# Shaping an antibody Fv against a DUF2922 protein

The target, a DUF2922 domain-containing protein from Dethiosulfovibrio: MKTVKMTFGRSDGTKKSISLKHAKETLTETEVRTAMQSVIDNGAVLPAVTTIVEAELIDRTVEEIITQ

The starting Fv: VH: QVQLQESGPGLVKPSETLSLTCTVSGGSITNFVDYWGWIRQPPGKGLEWIGSIDYSGTTYYNPSLKSRVTISVDTSKNQFSLKMNSMTAADTAVYYCARLVLLFEDSDEGFYTYMFAYWGQGTLVTVSS VL: QSALTQPPSVSGAPGQRVAISCTGSSANIGAGYSVHWYQQLPRTAPKLLIYGGSERASGVPDRFSGSQSGTSASLVITGLQPEDEADYFCQSQDSNSRAEVFGTGTKVTVL

Co-folded model of the target and the binder:
Amino acid sequence: MKTVKMTFGRSDGTKKSISLKHAKETLTETEVRTAMQSVIDNGAVLPAVTTIVEAELIDRTVEEIITQ
Amino acid sequence: QVQLQESGPGLVKPSETLSLTCTVSGGSITNFVDYWGWIRQPPGKGLEWIGSIDYSGTTYYNPSLKSRVTISVDTSKNQFSLKMNSMTAADTAVYYCARLVLLFEDSDEGFYTYMFAYWGQGTLVTVSS
Amino acid sequence: QSALTQPPSVSGAPGQRVAISCTGSSANIGAGYSVHWYQQLPRTAPKLLIYGGSERASGVPDRFSGSQSGTSASLVITGLQPEDEADYFCQSQDSNSRAEVFGTGTKVTVL
Repeated sequence: MKTVKMTFGRSDGTKKSISLKHAKETLTETEVRTAMQSVIDNGAVLPAVTTIVEAELIDRTVEEIITQ
Repeated sequence: QVQLQESGPGLVKPSETLSLTCTVSGGSITNFVDYWGWIRQPPGKGLEWIGSIDYSGTTYYNPSLKSRVTISVDTSKNQFSLKMNSMTAADTAVYYCARLVLLFEDSDEGFYTYMFAYWGQGTLVTVSS
Repeated sequence: QSALTQPPSVSGAPGQRVAISCTGSSANIGAGYSVHWYQQLPRTAPKLLIYGGSERASGVPDRFSGSQSGTSASLVITGLQPEDEADYFCQSQDSNSRAEVFGTGTKVTVL
């Protein structure tokens, strides 16, 4: 299970991150920028965000060193 | 500029399956922050959410309808679809497709609310023998 | 709860103030889910009016305002205009079923 973490900037200089679970293995920069811009344009983060700062695709794996 | 248009039959016989398609233009159905939904409104009555789907195929259904509803996405056609089995006269309604936008507030506990930000024009489906 | 409760109708003269209540429960509004509002003009699709409890959608005049507290929400229209005659629906999410839940709808009549 991968998580896409998107970080936005506000006009006052603060930042806000939102994270979504993502079913597909990869995301392109174009796909991520398009999604983040639509979040800004739709006012989908409150208080409002105005800029794209960064995004990360996070994959968590677990190695069980001791079993049973 | 995103626009949605419902298409499908306006008349369905009792017990048959309704099949509707929503064509999305002016934007891509593969935007992973957006969800796509179906809502219906019986004549002179209120709105009822039927279900929603994301671009990956994860679906969410109204529990009262879940047993007879299927929502699917066709990314190559920029479309999503509704199938509803076993139609009765009580299912006569205007059917809307919509773009749902997930709202994030400063509460980071994962309480997501969906707003129906963009609606199609709606299509009347009459169930009549 | 299968629907949020709204008064069936409210009315007012041009320039007056009307308020529309939206009553939910601890399973939806009271669980912290924000309320969104939709305006449905005659023979048209609904359109988003207020979201996140109090934010106006793009192009919505400031005479529309929303608030929520506890298990309820309210939509207020000040300076009522003839074009405000429409059906208004609130909407939230149910924490038990994860379903989207609409209000029963309120018809606003401009006298």

The site spans a target helix (including A35, S38, V39 and N42), strands (V4, M6, K16, I18, L20) and loops around K24 and L46. Antibody residues are marked heavy or light, and numbering is sequential along each chain. Every structure and outcome here comes from a model's predictions, with nothing measured at the bench.

## 1. Heavy Y35F and light Q93K

Neither heavy Y35 in CDR-H1 nor light Q93 in CDR-L3 steadily touches the target. What do these mutations do?

The pair is expected to help, and becomes the running best. Neither new residue makes lasting contact, so the interface does not explain the gain.

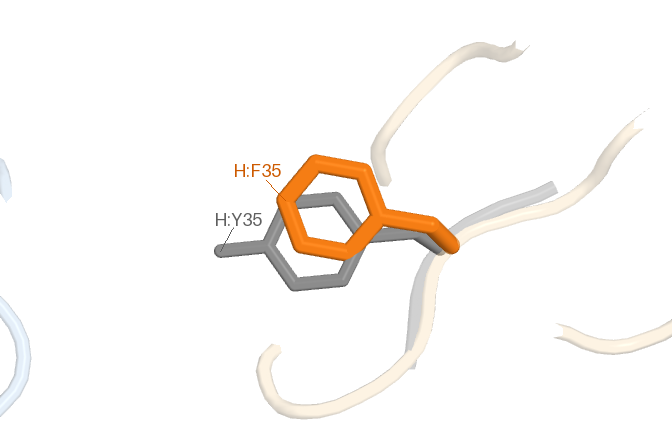
Heavy Y35F, with the old side chain gray and the new orange; target residues, blue in close-ups, are too distant to appear. Each close-up shows one of several predicted models, with close polar atoms joined by dashes; the text follows the consensus of the predictions, so the two can differ.

## 2. Heavy D54Y

Heavy D54 in CDR-H2 has no steady partner on the target. How does tyrosine compare?

It ranks higher and is carried forward. The ring brushes target K21, H22 and A23, so its longer reach may add a little contact at the rim.

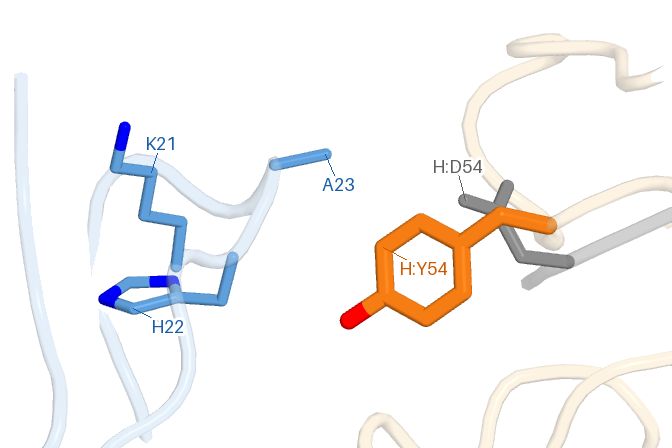
Heavy D54Y beside target K21, H22 and A23.

## 3. Heavy T30D, F32S and L103Y

In CDR-H1, heavy T30 grazes target K24, and heavy F32 nestles among target V4, M6, L27, V32 and A35. Heavy L103 in CDR-H3 rests on target A44 and L46. What follows from changing all three?

The variant ranks far lower and is dropped. It cannot be placed reliably on the target. Losing the phenylalanine's hydrophobic packing is one plausible cause, but any of the three may contribute.

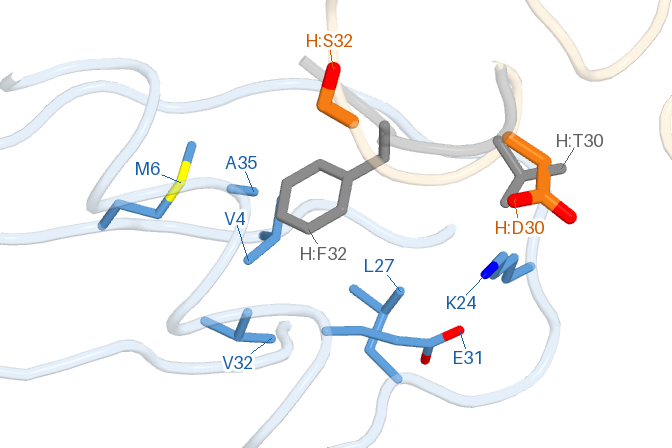
Heavy F32S and T30D, overlaid on the earlier pose, near target V4, M6, K24 and L27.

## 4. Heavy F32S and light E55V

What if heavy F32, in its hydrophobic pocket, becomes serine while light E55, lying against target L46 from CDR-L2, becomes valine?

This is expected to reduce affinity, so the running best stands. Valine keeps the contact with target L46, whereas serine only skims target L20 and A35. The emptied pocket is the likelier cause, though neither mutation is tested alone.

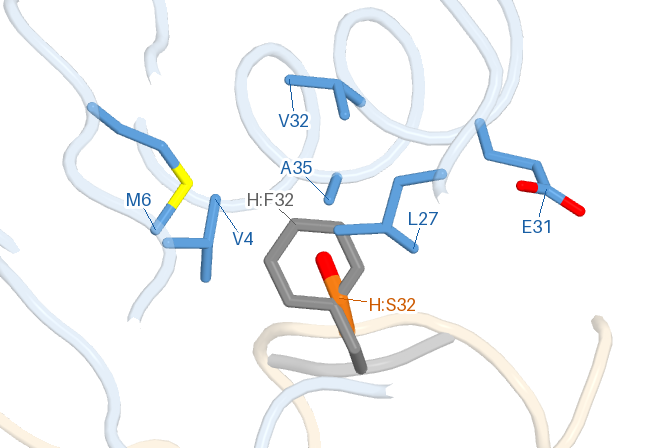
Heavy F32S among target V4, M6, L27, V32 and A35.

## 5. Heavy S56Y

Heavy S56 in CDR-H2 just reaches target A23. What does a tyrosine do here?

It is inferior by the score and is not kept. The ring lies against target A23 and K24, yet this added contact brings no benefit, and the cause of the loss is unclear.

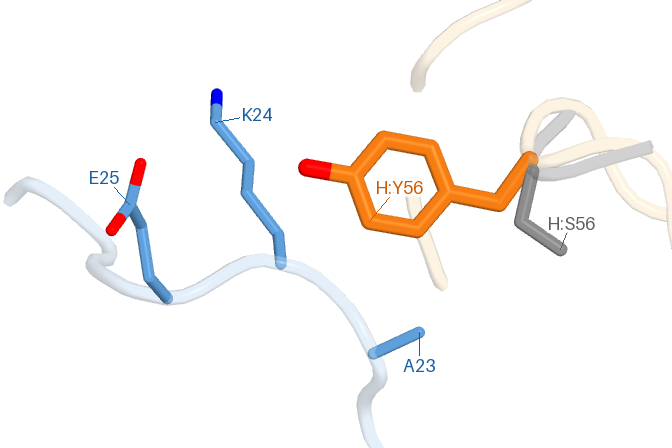
Heavy S56Y beside target A23, K24 and E25.

## 6. Heavy Y55L and L102T, light Y51F

Heavy Y55 rests on target A23 and K24, and heavy L102 grazes target L20 and A44. Light Y51, a framework residue, meets target G43 and L46 and hydrogen-bonds to the glycine's backbone. How do the replacements fare?

Together they are predicted to diminish binding greatly, and are discarded. Heavy L55 retains only target K24, heavy T102 only brushes target A44, and light F51 keeps only target L46. Phenylalanine lacks the hydroxyl for the hydrogen bond, which may explain part of the loss.

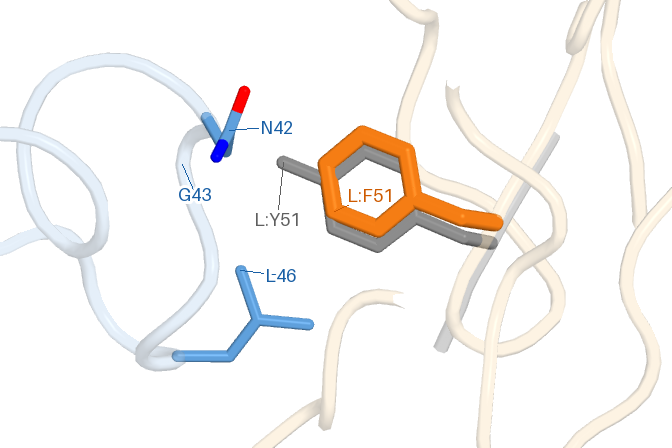
Light Y51F with target N42, G43 and L46.

## 7. Heavy V33I and M115R

Heavy V33 sits against target M6, L20, A35 and V39, while heavy M115 in CDR-H3 lightly touches target N42 and A44. What comes of enlarging both?

The variant ranks far below the running best. Isoleucine trades target M6 and L20 for S38, and arginine hydrogen-bonds to the backbone of target N42. Elsewhere, heavy V101 leaves target N42, heavy F104 loses its backbone bond to target L46, and heavy D106 its salt bridge to target R10. The extra bulk may displace CDR-H3.

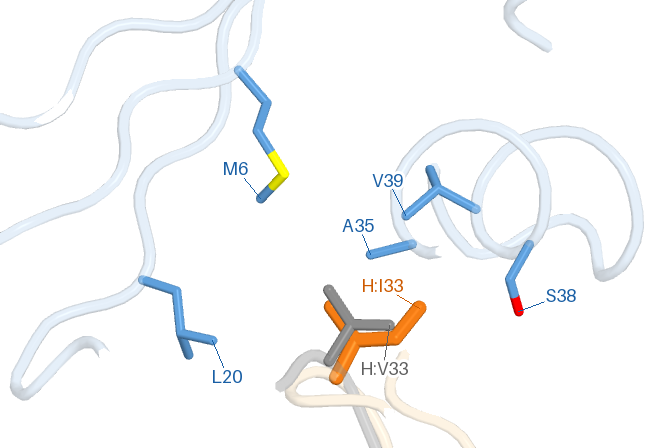
Heavy V33I among target M6, L20, A35, S38 and V39.

## 8. Heavy N31Y

Heavy N31 in CDR-H1 lies against A35 on the target helix. How does an aromatic side chain fare?

It is expected to hurt considerably, so asparagine stays. Tyrosine leaves target A35 and merely grazes T34, although heavy R99 gains a hydrogen bond to target S38. The ring is probably too large to sit so close to the helix.

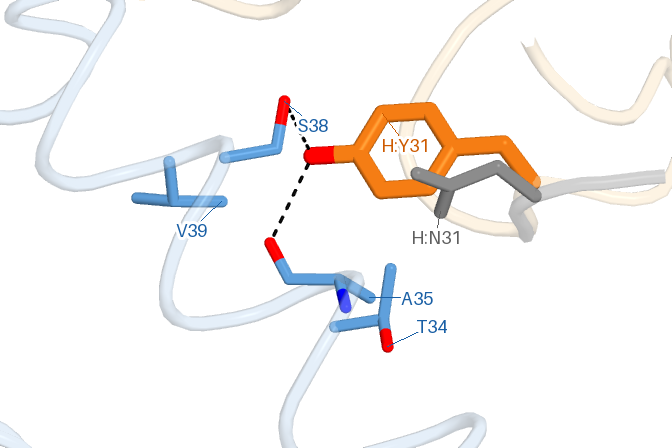
Heavy N31Y beside target T34, A35, S38 and V39.

## 9. Heavy F104V

Heavy F104 in CDR-H3 presses on target I18, L20 and V45, and forms backbone hydrogen bonds with target A44 and L46. What happens with valine?

Valine is far inferior by the score and is rejected. The backbone bonds survive, but the side chain reaches only target I18, and light Y51 loses target G43. New contacts from heavy Y112 to target S19 and L20 apparently cannot replace the ring.

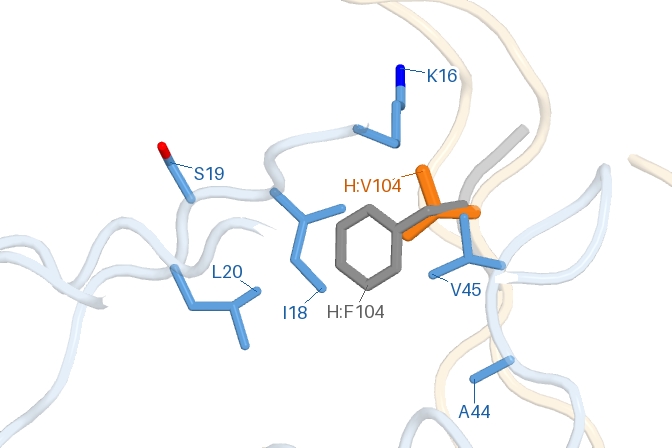
Heavy F104V with target I18, L20, A44 and V45.

## 10. Heavy L100I, L103G and E105D

In CDR-H3, heavy L100 makes no steady contact, heavy L103 covers target A44 and L46, and heavy E105 also leans on target L46. What is the combined effect?

The variant is predicted to diminish binding sharply and is set aside. Isoleucine still makes no steady contact, glycine just reaches target A44, and aspartate skims target K16. Light Y51 also loses its hydrogen bond. Uncovering target L46 probably matters, and glycine may loosen the loop.

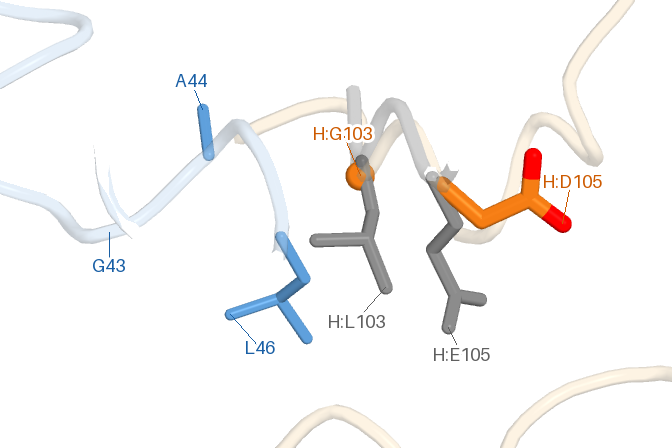
Heavy L103G and E105D near target G43, A44 and L46.

## 11. Heavy R99Q, E105P and Y112P

Heavy R99 brushes target S38 and N42, heavy E105 rests on target L46, and heavy Y112 has no steady partner. How does CDR-H3 respond to these mutations?

They are expected to enhance affinity, and all three join the running best. Heavy P105 makes a backbone hydrogen bond to target K16, while heavy Q99 and P112 make no lasting contact. Heavy D106 now leans on target L46, giving up its backbone bond there and its salt bridges to target R10 and K16. The prolines may stiffen the loop in a useful shape, but no single mutation can be credited.

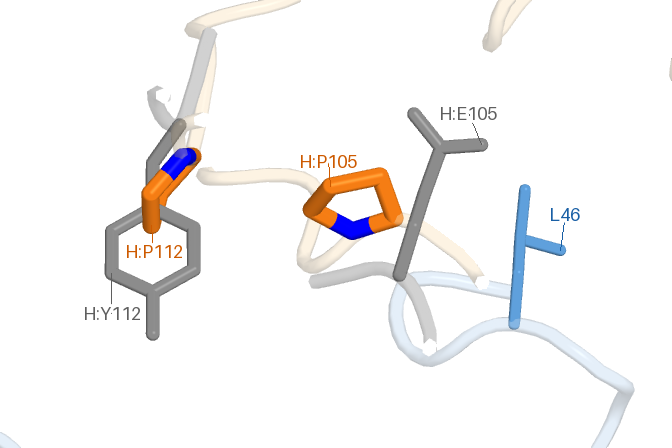
Heavy E105P and Y112P with target L46.

## 12. Heavy F104I

How does isoleucine compare with heavy F104 against target I18, L20 and V45?

It ranks far lower, and phenylalanine remains. Isoleucine holds target I18, V45 and both backbone bonds but misses L20, while heavy P105 and light Y51 lose their hydrogen bonds. Taken with valine, this suggests that the patch needs a large, flat side chain more than a β-branched one.

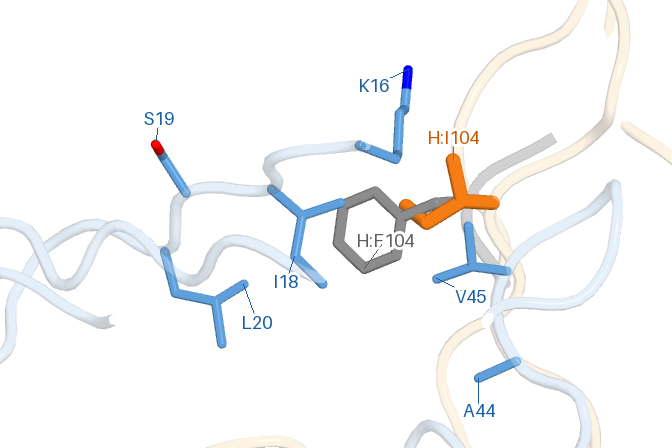
Heavy F104I with target I18, L20, A44 and V45.

## 13. Heavy P105E and M115L

Heavy P105 bonds through its backbone to target K16, and heavy M115 grazes target N42 and A44. What if glutamate returns and methionine becomes leucine?

The pair is expected to hurt badly and is dropped. Glutamate only brushes target K16 and L46, leucine has no steady contact, and heavy F104 leaves target V45. Heavy D106 regains both salt bridges, which seem to count for less than the loop's fit. Either mutation could be responsible.

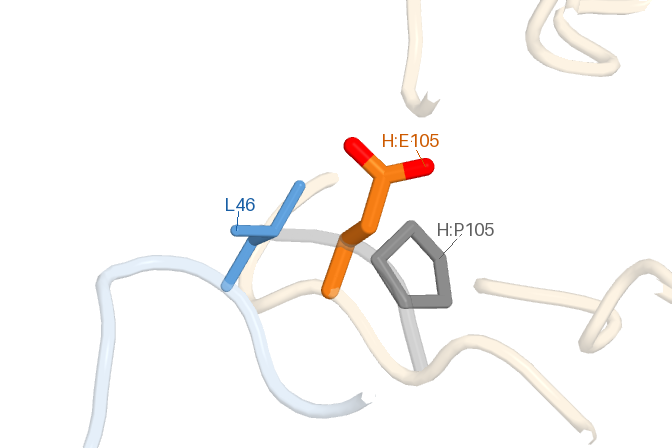
Heavy P105E near target L46.

## 14. Heavy P105F

What happens when heavy P105, with its backbone bond to target K16, alone becomes phenylalanine?

The variant is far inferior by the score, so proline stays. No dependable bound arrangement emerges, leaving no contacts to interpret. The loop may miss proline's constraint or lack room for the ring.

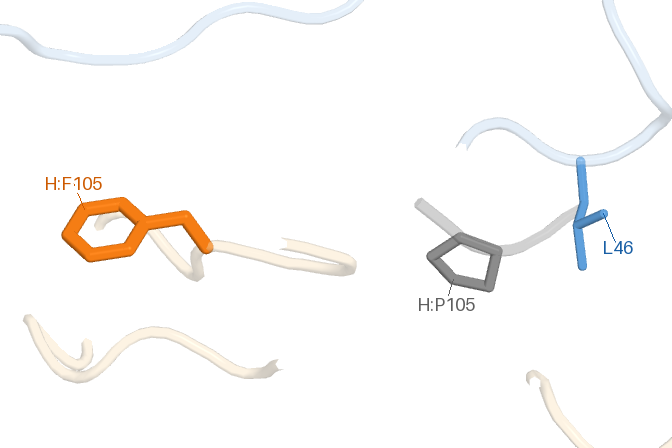
Heavy P105F, overlaid on the earlier pose, near target L46.

## 15. Heavy F32R

Heavy F32 is surrounded by target V4, M6, L27, V32 and A35. What does arginine do there?

It is expected to reduce affinity severely and is not adopted. The antibody's placement becomes uncertain. Burying a charge among nonpolar residues is probably costly, and the serine variants likewise suggest a need for hydrophobic bulk.

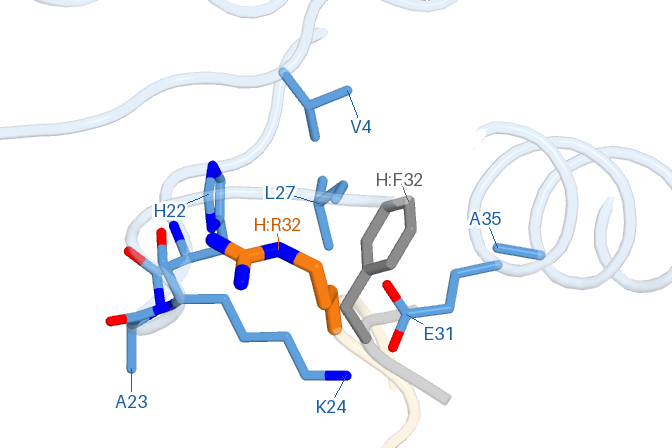
Heavy F32R, overlaid on the earlier pose, near target V4, L27, E31 and A35.

## The final design and what the target wants

The best design overall is variant 11: VH: QVQLQESGPGLVKPSETLSLTCTVSGGSITNFVDFWGWIRQPPGKGLEWIGSIYYSGTTYYNPSLKSRVTISVDTSKNQFSLKMNSMTAADTAVYYCAQLVLLFPDSDEGFPTYMFAYWGQGTLVTVSS VL: QSALTQPPSVSGAPGQRVAISCTGSSANIGAGYSVHWYQQLPRTAPKLLIYGGSERASGVPDRFSGSQSGTSASLVITGLQPEDEADYFCQSKDSNSRAEVFGTGTKVTVL

It carries heavy Y35F, D54Y, R99Q, E105P and Y112P with light Q93K. It ranks far higher than the start, and its interface is predicted with confidence.

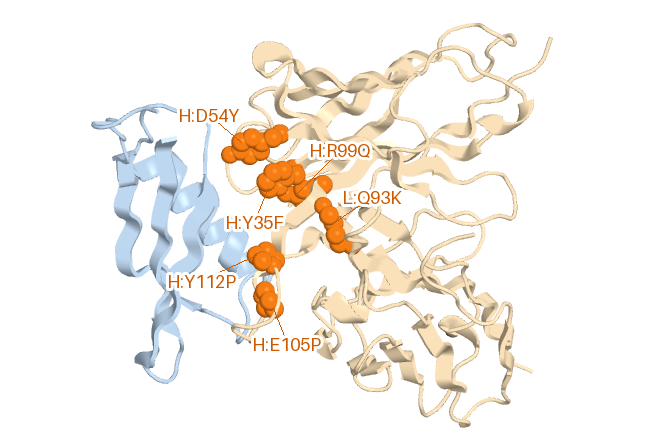
The final complex, with the target pale blue, the antibody pale orange and the changed side chains as orange spheres.

The predictions favor two aromatic anchors: heavy F32 between the target's helix and strands, and heavy F104 on target I18, L20 and V45. Beside the helix they favor compact residues, heavy N31 and probably V33. Along target G43 to P47, they favor backbone pairing by heavy F104 and, judging from combined mutations, packing by heavy L103 and a hydrogen bond from light Y51. Proline is the preferred residue among those tried at heavy 105, and tyrosine suits heavy 54 at the rim.

The predictions argue against polar or charged residues at heavy 32, smaller branched ones at heavy 104, and the aromatic rings tried at heavy 31, 56 and 105. Extra contacts or salt bridges do not guarantee a gain, and appear to matter less than keeping both anchors and CDR-H3 well seated.